# A minibinder against LpoB, substitution by substitution

The target is the peptidoglycan-synthase activator LpoB from Aeromonadales.

Target sequence: MRKLTFIILAAIVSLAGCSTYRGSNGVTVSNGSTFAVMPFVNQSNTPLAAENVGTIICSELSAKNINYVAYESADEPKDLKSILDDSYTTRKANDWLKTVSHNYVISGSVDEWNYKAGLDGEPVVSVTIRIKDINGNVVYEKTGSRSGFGRESLNGAGQKVVENILSDINYSR

Starting minibinder: NPAADILEEAEEQFDDDDDEARIAKNALRALIRHLKRTDDPGYRKAIIKKSTLLIDFLRRLREEKERRRRHHN

Predicted structure:
């Protein structure tokens, strides 16, 4: 009976999903620092995954009371290449970055954002978050990955990854 | 899924008789597939926005082709 109970508990834990993090172990910034949030680069096969992750990042920054300004496109591209290619958005965001007061820049990529083949509803996400100071030095970089449980949404898995990474941001006294 | 139905109907109104039309329609179909599979309001809004840009592109492409046909005839 005790061995069967242990086997059942081990099986339940195995189904809970797995998160893995690799990179920096925290970053301390000056009190009152403001972050500029750049559009993320979509390196996944899911359309608009980077825009979706960007929304999650801003929600988590707000939840942690972290000061930020985020790029928001004022103009929409009209030609096919610009509509489909991140380079247009990145160019506009780089111009915008010159116009806003900030101490640090948050950028990164969405490396995986999909459900596993052959298993409905099992999310696989991977997000890389990078923080640069105003001189362009990388002061923090971490990749978080999650292979979630079958009823977990992509956004649920992504939120857990982003929340964990952004909890590494500490304000100095 | 009313938004996905509307976008599908709009996509079907355009021919795929050149490379740009075919690429735009393929991208639009992919967006519609993901729109059908998500309940997240932010992601749905982003999909609809990008889909609208592609539809507007397809409309402009069709108008340009019609203008060219009139000048050749």
């Amino acid at each position: 009976m005790r061995k069967l109970t242990f086997i059942i508990l081990a099986a339940i834990v195995s189904l809970a999903g797995c998160s893995t993090y690799r990179g920096s172990n925290g970053v301390t910034v000056s009190n009152g620092s403001t972050f500029a949030v750049m559009p993320f680069v979509n390196q996944s096969n899911t359309p608009l995954a980077a825009e979706n992750v960007g929304t999650i990042i801003c929600s988590e920054l707000s939840a942690k009371n972290i000061n930020y300004v985020a790029y928001e496109s004022a103009d929409e591209p009209k030609d096919l290449k610009s509509i489909l290619d991140d380079s247009y958005t990145t160019r506009k965001a780089n111009d915008w970055l010159k116009t806003v007061s900030h101490n640090y820049v948050i950028s990164g990529s969405v490396d995986e954002w999909n459900y596993k083949a052959g298993l409905d509803g099992e999310p696989v996400v991977s997000v890389t978050i990078r923080i640069k100071d105003i001189n362009g030095n990388v002061v923090y970089e971490k990749t978080g990955s999650r292979s979630g449980f079958g009823r977990e949404s992509l956004n649920g898995a992504g939120q857990k990854v982003v929340e964990n990474i952004l909890s590494d941001i500490n304000y100095s006294r | 899924n009313p938004a996905a139905d509307i976008l599908e109907e709009a996509e079907e109104q355009f021919d795929d008789d050149d490379d740009e039309a075919r690429i735009a329609k393929n991208a639009l179909r992919a967006l519609i597939r993901h729109l059908k599979r998500t309940d997240d309001p932010g992601y749905r809004k982003a999909i609809i926005k990008k889909s609208t840009l592609l539809i507007d592109f397809l409309r402009r492409l069709r108008e340009e082709k019609e203008r060219r046909r009139r000048h050749h005839n």

All structures and binding effects described here are computed predictions, and none has been measured.

## The contact face of helices 2 and 3

Introducing R37→W into the binder decreases its predicted affinity for the target. R37, on binder helix 2, only grazes target Y115, and the tryptophan candidate cannot be placed reliably on the target. A rigid indole may suit this edge less well than a flexible, charged chain, but so light a contact explains little. The starting design remains the baseline.

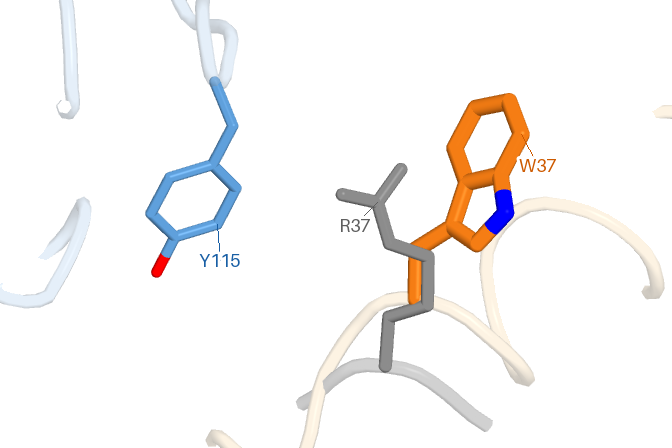
R37→W near target Y115, with the old side chain in gray, the new one in orange and the target in blue. Throughout, dashed lines are the polar contacts of just the one model drawn; some don't hold up in repeat predictions, and the text doesn't count them.

The next candidate carries L31→V + Y43→Q + I47→Q, and its predicted affinity falls sharply. In the baseline, all three binder residues gather around target L48. Binder L31 also touches target P47, while binder Y43 hydrogen-bonds to that proline's backbone and rests against target N52. The candidate's binding mode is uncertain. Shortening one side chain and making two more polar probably spoils the nonpolar cover over target L48, though the blame cannot be divided among them.

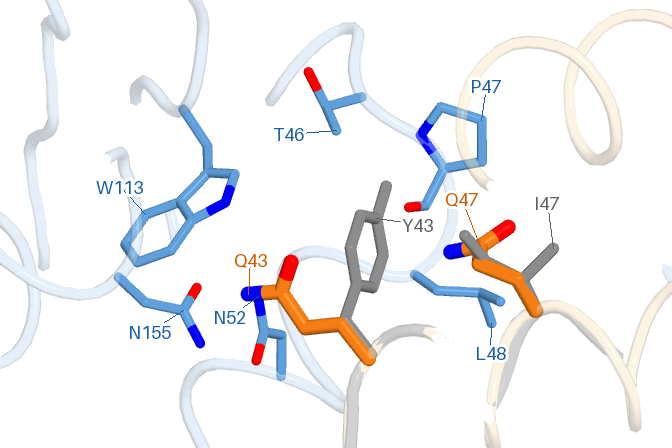
Y43→Q + I47→Q superimposed on the baseline pose, with target T46, P47, L48, N52, W113 and N155.

The binder with E20→Y + H34→L + L53→K is predicted to be a far weaker hit than the baseline. These positions span the interface: binder E20 lies against target L80, binder H34 against target T46 and P47, and binder L53 against target E76 and I83. No dependable arrangement emerges for the new side chains. A lysine charge beside target I83 could be costly, but either of the other substitutions could matter as much. None is kept.

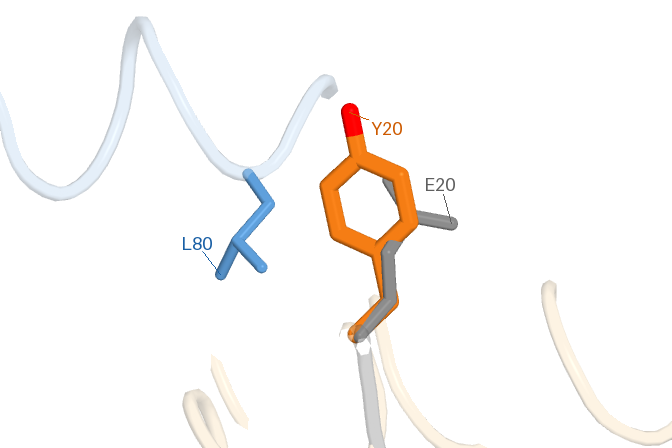
E20→Y superimposed on the baseline pose, beside target L80.

Against the target, the N26→R form is predicted to perform better than the baseline. Neither asparagine nor arginine at this helix 2 position keeps a contact with LpoB, so the contacts do not account for the gain. Arginine favors a helix more than asparagine does and may steady this part of the binder. R26 is carried forward.

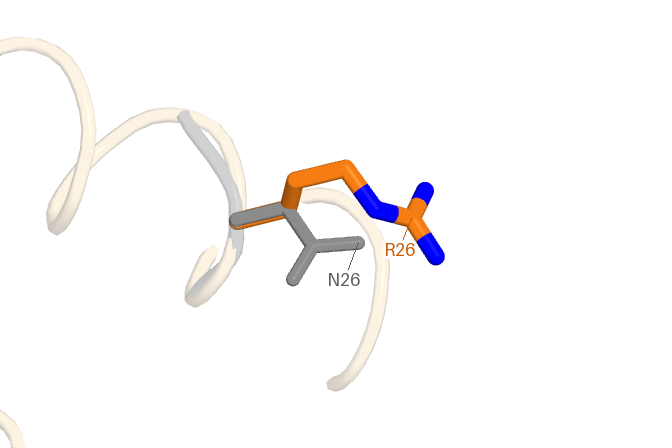
N26→R, with no target residue near enough to show.

All told, the I23→V + A27→V + F57→L candidate is expected to bind the target much more weakly. Binder I23 and F57, from helices 2 and 3, both lean on target L80, and binder A27 just brushes target L84. The altered complex is too uncertain to read. Plausibly the smaller side chains loosen the fit around target L80, while valine adds branched bulk where alanine sat, but these effects cannot be separated. The baseline stands.

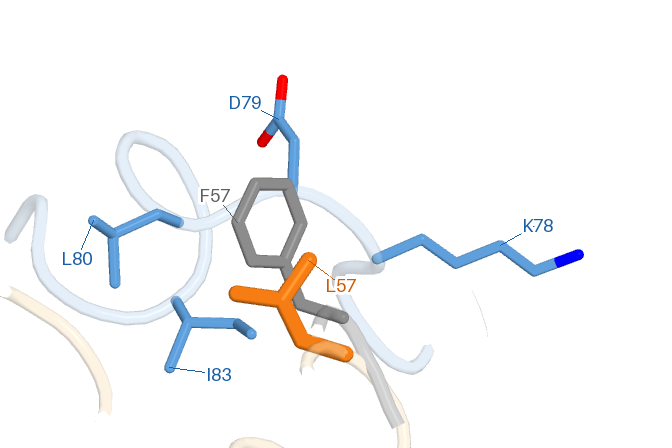
F57→L among target K78, D79, L80 and I83.

## Helix 1 and the interface rim

Here I6→A is examined, and predicted binding is diminished by it. Position 6 is on binder helix 1, where neither residue has a lasting contact with the target. Any explanation is therefore indirect: the isoleucine may help hold the helices together in a way that a methyl group cannot. I6 stays.

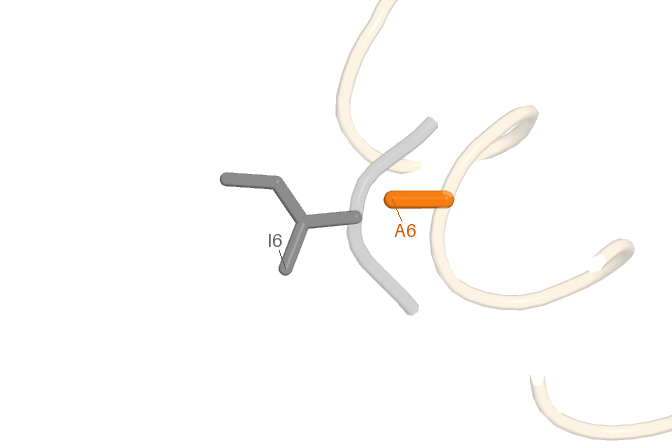
I6→A, with no target residue within drawing range.

Introducing A46→L increases the binder's computed affinity. The alanine, on helix 3, scarcely reaches target L48 and E51, whereas leucine settles against target E51 and N52. Those two residues have polar tips, but their methylene groups offer a surface that a nonpolar side chain can cover. Leucine seems to fill space that alanine leaves open, and it joins the baseline.

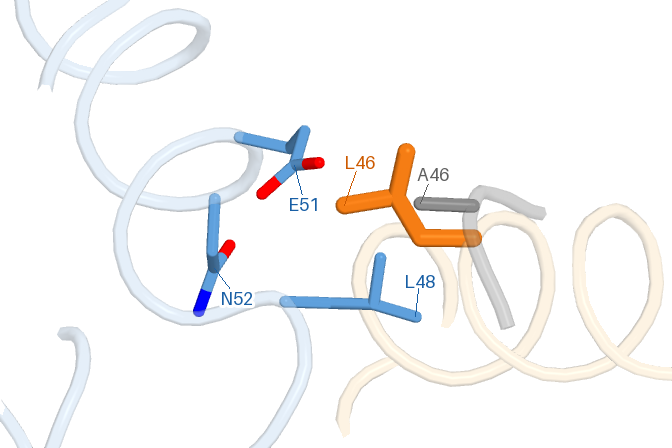
A46→L beside target L48, E51 and N52.

The binder is next modified through E11→L + A30→E + L61→D, and its modelled affinity rises. On helix 2, the new E30 reaches target P47, where alanine had no persistent contact, and binder A24 now meets target L80. Binder positions 11 and 61 stay out of steady contact both before and after. The broader footprint may help, but so may changes within the helical bundle, and no single substitution can take the credit. All three enter the baseline.

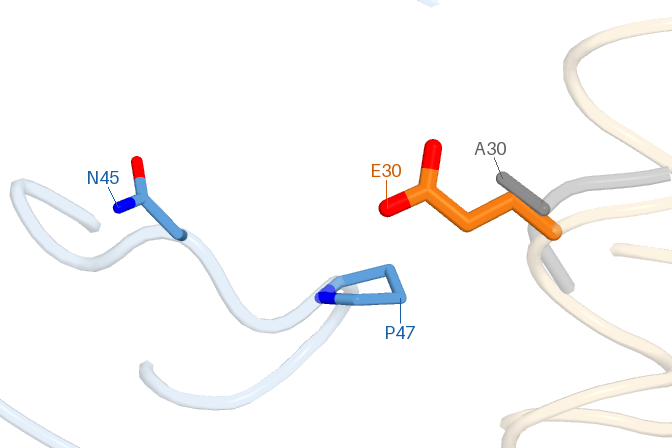
A30→E with target N45 and P47.

With E8→Q + E12→D + R33→Y, the binder is predicted to be a hit comparable to the baseline. Its positions 8 and 12 are on helix 1 and position 33 is on helix 2, and none engages the target consistently in either form. The added aromatic ring apparently finds nothing to hold, and the candidate is set aside.

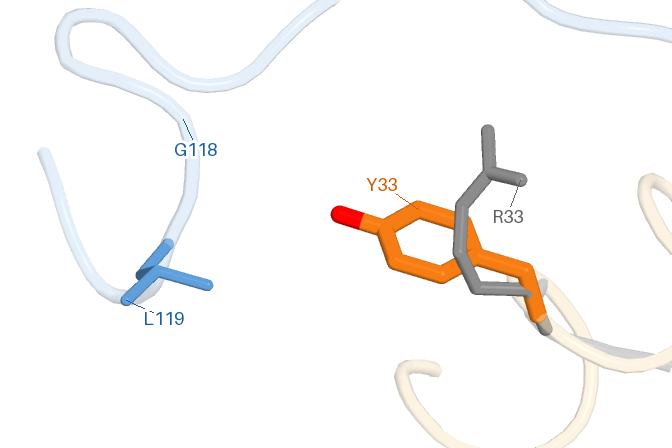
R33→Y near target G118 and L119.

## Around target P47 and L48

The I47→L form performs on a par with the baseline in the predictions. Either isomer rests against target L48, suggesting that this site accepts aliphatic bulk with either branching pattern. Binder E30 loses touch with target P47, and binder L31 with target L48, at no evident cost. The baseline keeps I47.

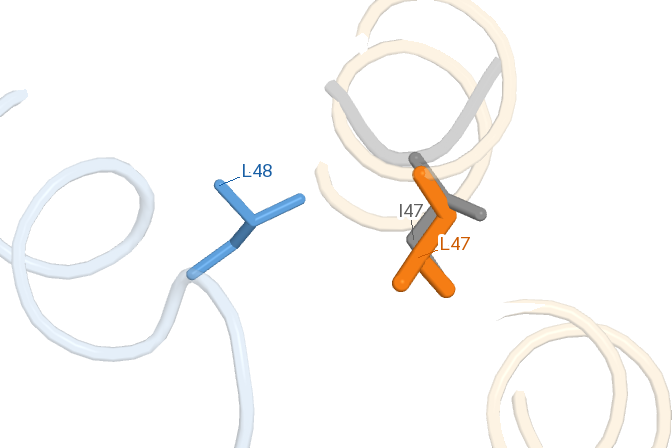
I47→L next to target L48.

Overall, the Y43→L candidate is predicted to bind far more weakly. Leucine still touches target L48, but it gives up the tyrosine's hydrogen bond to the target P47 backbone and its contact with target N52. Binder E30 and L31 also lose the same contacts as in the previous candidate, where that did no harm. This points to the tyrosine itself, whose ring can cover nonpolar surface while holding a hydroxyl against the target's main chain. Y43 is retained.

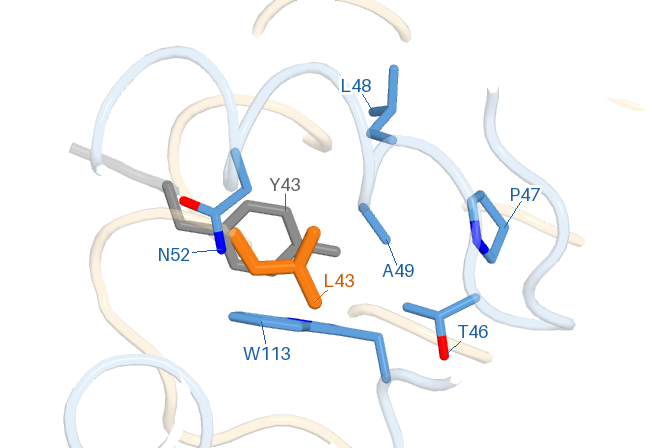
Y43→L surrounded by target T46, P47, L48, A49, N52 and W113.

## Behind the contact face

Next comes E8→Q + E9→A + I55→V, and computed binding is unaffected. None of these binder positions, on helices 1 and 3, holds a contact with LpoB before or after, so removing two negative charges and a methyl group here seems to matter little. The contact between binder E30 and target P47 again lapses without penalty. The baseline is unchanged.

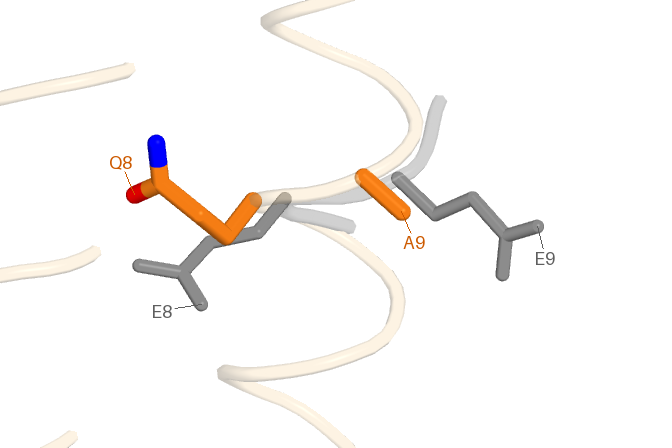
E8→Q + E9→A, with no target residue close enough to appear.

Introducing K65→Q leaves the predicted affinity where it was. This position lies toward the far end of binder helix 3, and neither side chain settles on the target. Binder I47 slips out of contact with target L48, which the substitution does not obviously explain. The glutamine is not adopted.

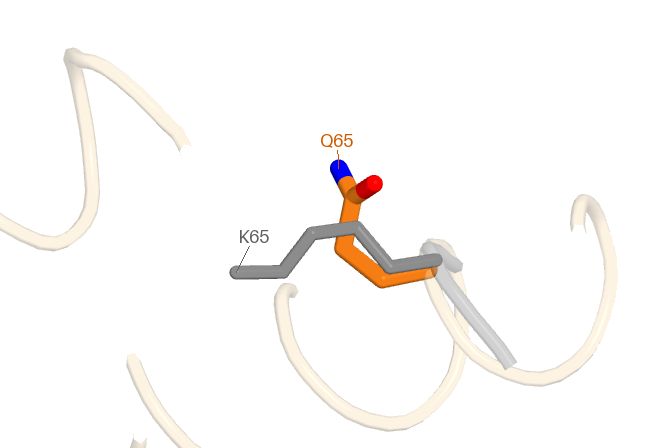
K65→Q, without any target residue near enough to draw.

When the binder is modified through E8→Q alone, its expected affinity holds steady. Neither residue has a stable partner on LpoB, and the result agrees with both combinations that included it. Binder E30 once more parts from target P47, so that contact looks dispensable and is a doubtful explanation for the gain when E30 arrived. E8 remains.

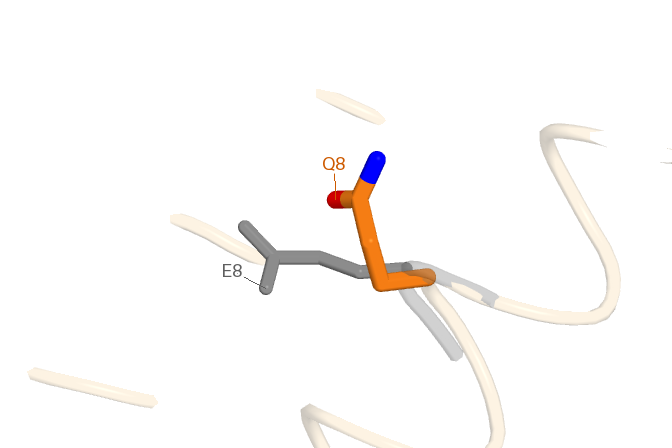
E8→Q, with the target too distant to be shown.

## The target's L80 patch and the binder's helix 3

The binder with A24→L is a much weaker predicted hit than the baseline. Its alanine, on helix 2, sits against target L80, but leucine meets target L84 instead and the whole binder shifts. Binder E20 and I23 come off target L80, and binder H34 leaves target P47. In exchange, binder A27 reaches target P47, and binder E30 and R33 hydrogen-bond to target N114. The likely reading is that leucine has no room in the original arrangement and forces a poorer one, for which the new hydrogen bonds do not compensate. A24 stays.

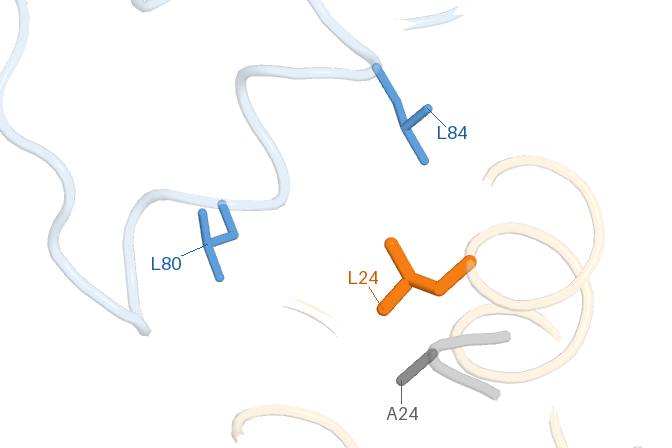
A24→L with target L80 and L84.

Against LpoB, the I55→V form is modelled as performing about as well as the baseline. Although its binder neighbors L53 and L54 lie on target I83, position 55 has no regular target contact with either side chain. The helix presumably turns it away from the interface, and the baseline keeps isoleucine.

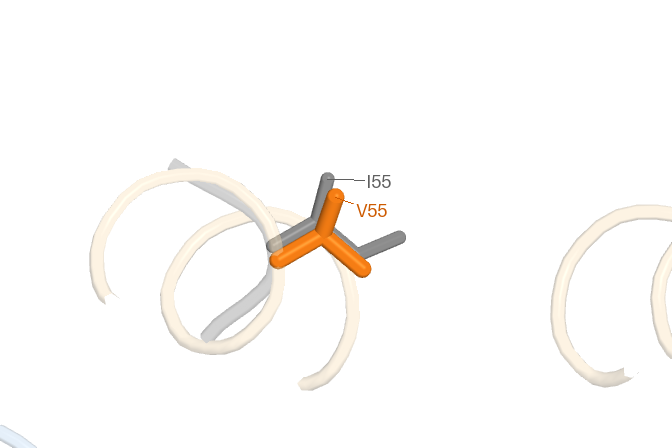
I55→V, with no target residue in drawing distance.

All told, the L46→Q candidate is computed to bind much more weakly. Leucine lies against target E51 and N52. Glutamine still touches target E51 and adds hydrogen bonds to the backbone of both residues and to target T55, which looks attractive on paper. However, an amide must shed water to make such bonds, and they may not repay that cost or replace the nonpolar fit. Since leucine also outperforms alanine here, the site appears to reward bulk and hydrophobicity together. L46 is kept.

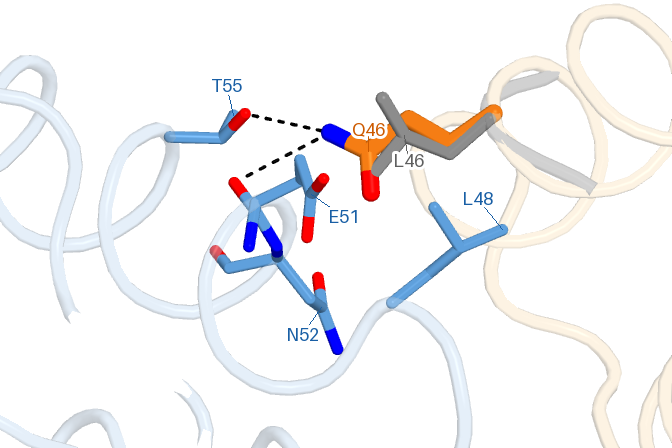
L46→Q beside target L48, E51, N52 and T55.

Here E12→D is examined on its own, and predicted binding is essentially unaffected. The substitution keeps the charge and shortens a helix 1 side chain that has no sustained contact with the target in either form. It is not carried forward.

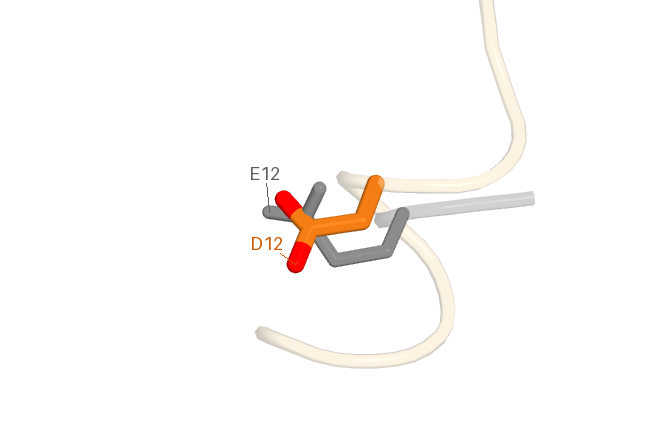
E12→D, with no target residue close enough to include.

## The interface as a whole

The best design carries E11→L + N26→R + A30→E + A46→L + L61→D. It is predicted to bind far better than the starting design, and its interface is modelled with confidence.

Final sequence: NPAADILEEALEQFDDDDDEARIAKRALRELIRHLKRTDDPGYRKLIIKKSTLLIDFLRRDREEKERRRRHHN

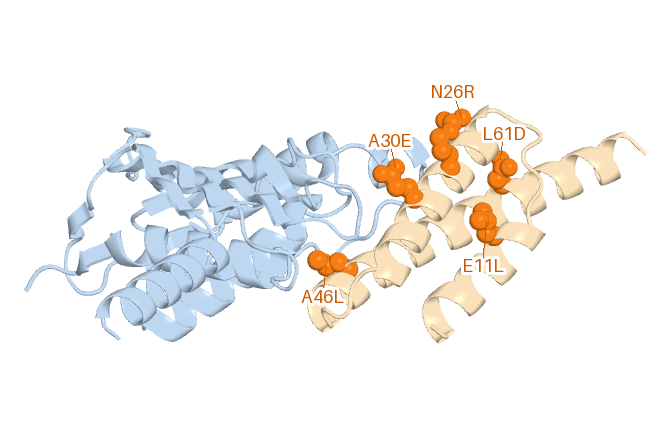
The final complex, with the target in pale blue, the binder in pale orange and the side chains that differ from the start as orange spheres.

The predictions favor a pair of helices covering two largely nonpolar patches on LpoB. At the first, around target P47 and L48, the clearest preferences are for tyrosine at binder position 43, with its hydrogen bond to the target backbone, and leucine at position 46, against the adjoining target E51 and N52. Binder L31 and H34 complete this cover, together with either isoleucine or leucine at position 47.

At the second patch, binder E20, I23, A24 and F57 surround target L80, and binder L53 and L54 cover target I83. Position 24 appears to need a small side chain. The case for keeping binder E20, I23, L31, H34, L53 and F57 is less direct, because they are changed only in combinations. Hydrogen bonds from binder D40 to target N155, and from binder K50 and R60 to the backbone of target I83 and K78 respectively, are present in both the starting and final models. Their worth is untested, and R60 also brings its positive charge close to that of target K78.

Away from these patches, the predictions favor arginine over asparagine at binder position 26 and isoleucine over alanine at position 6, perhaps for the sake of the fold, and they tolerate the substitutions tried at positions 8, 9, 12, 33, 55 and 65. They argue against bulk at position 24, tryptophan at 37, loss of the tyrosine at 43, and trading the nonpolar fit at 46 for extra hydrogen bonds.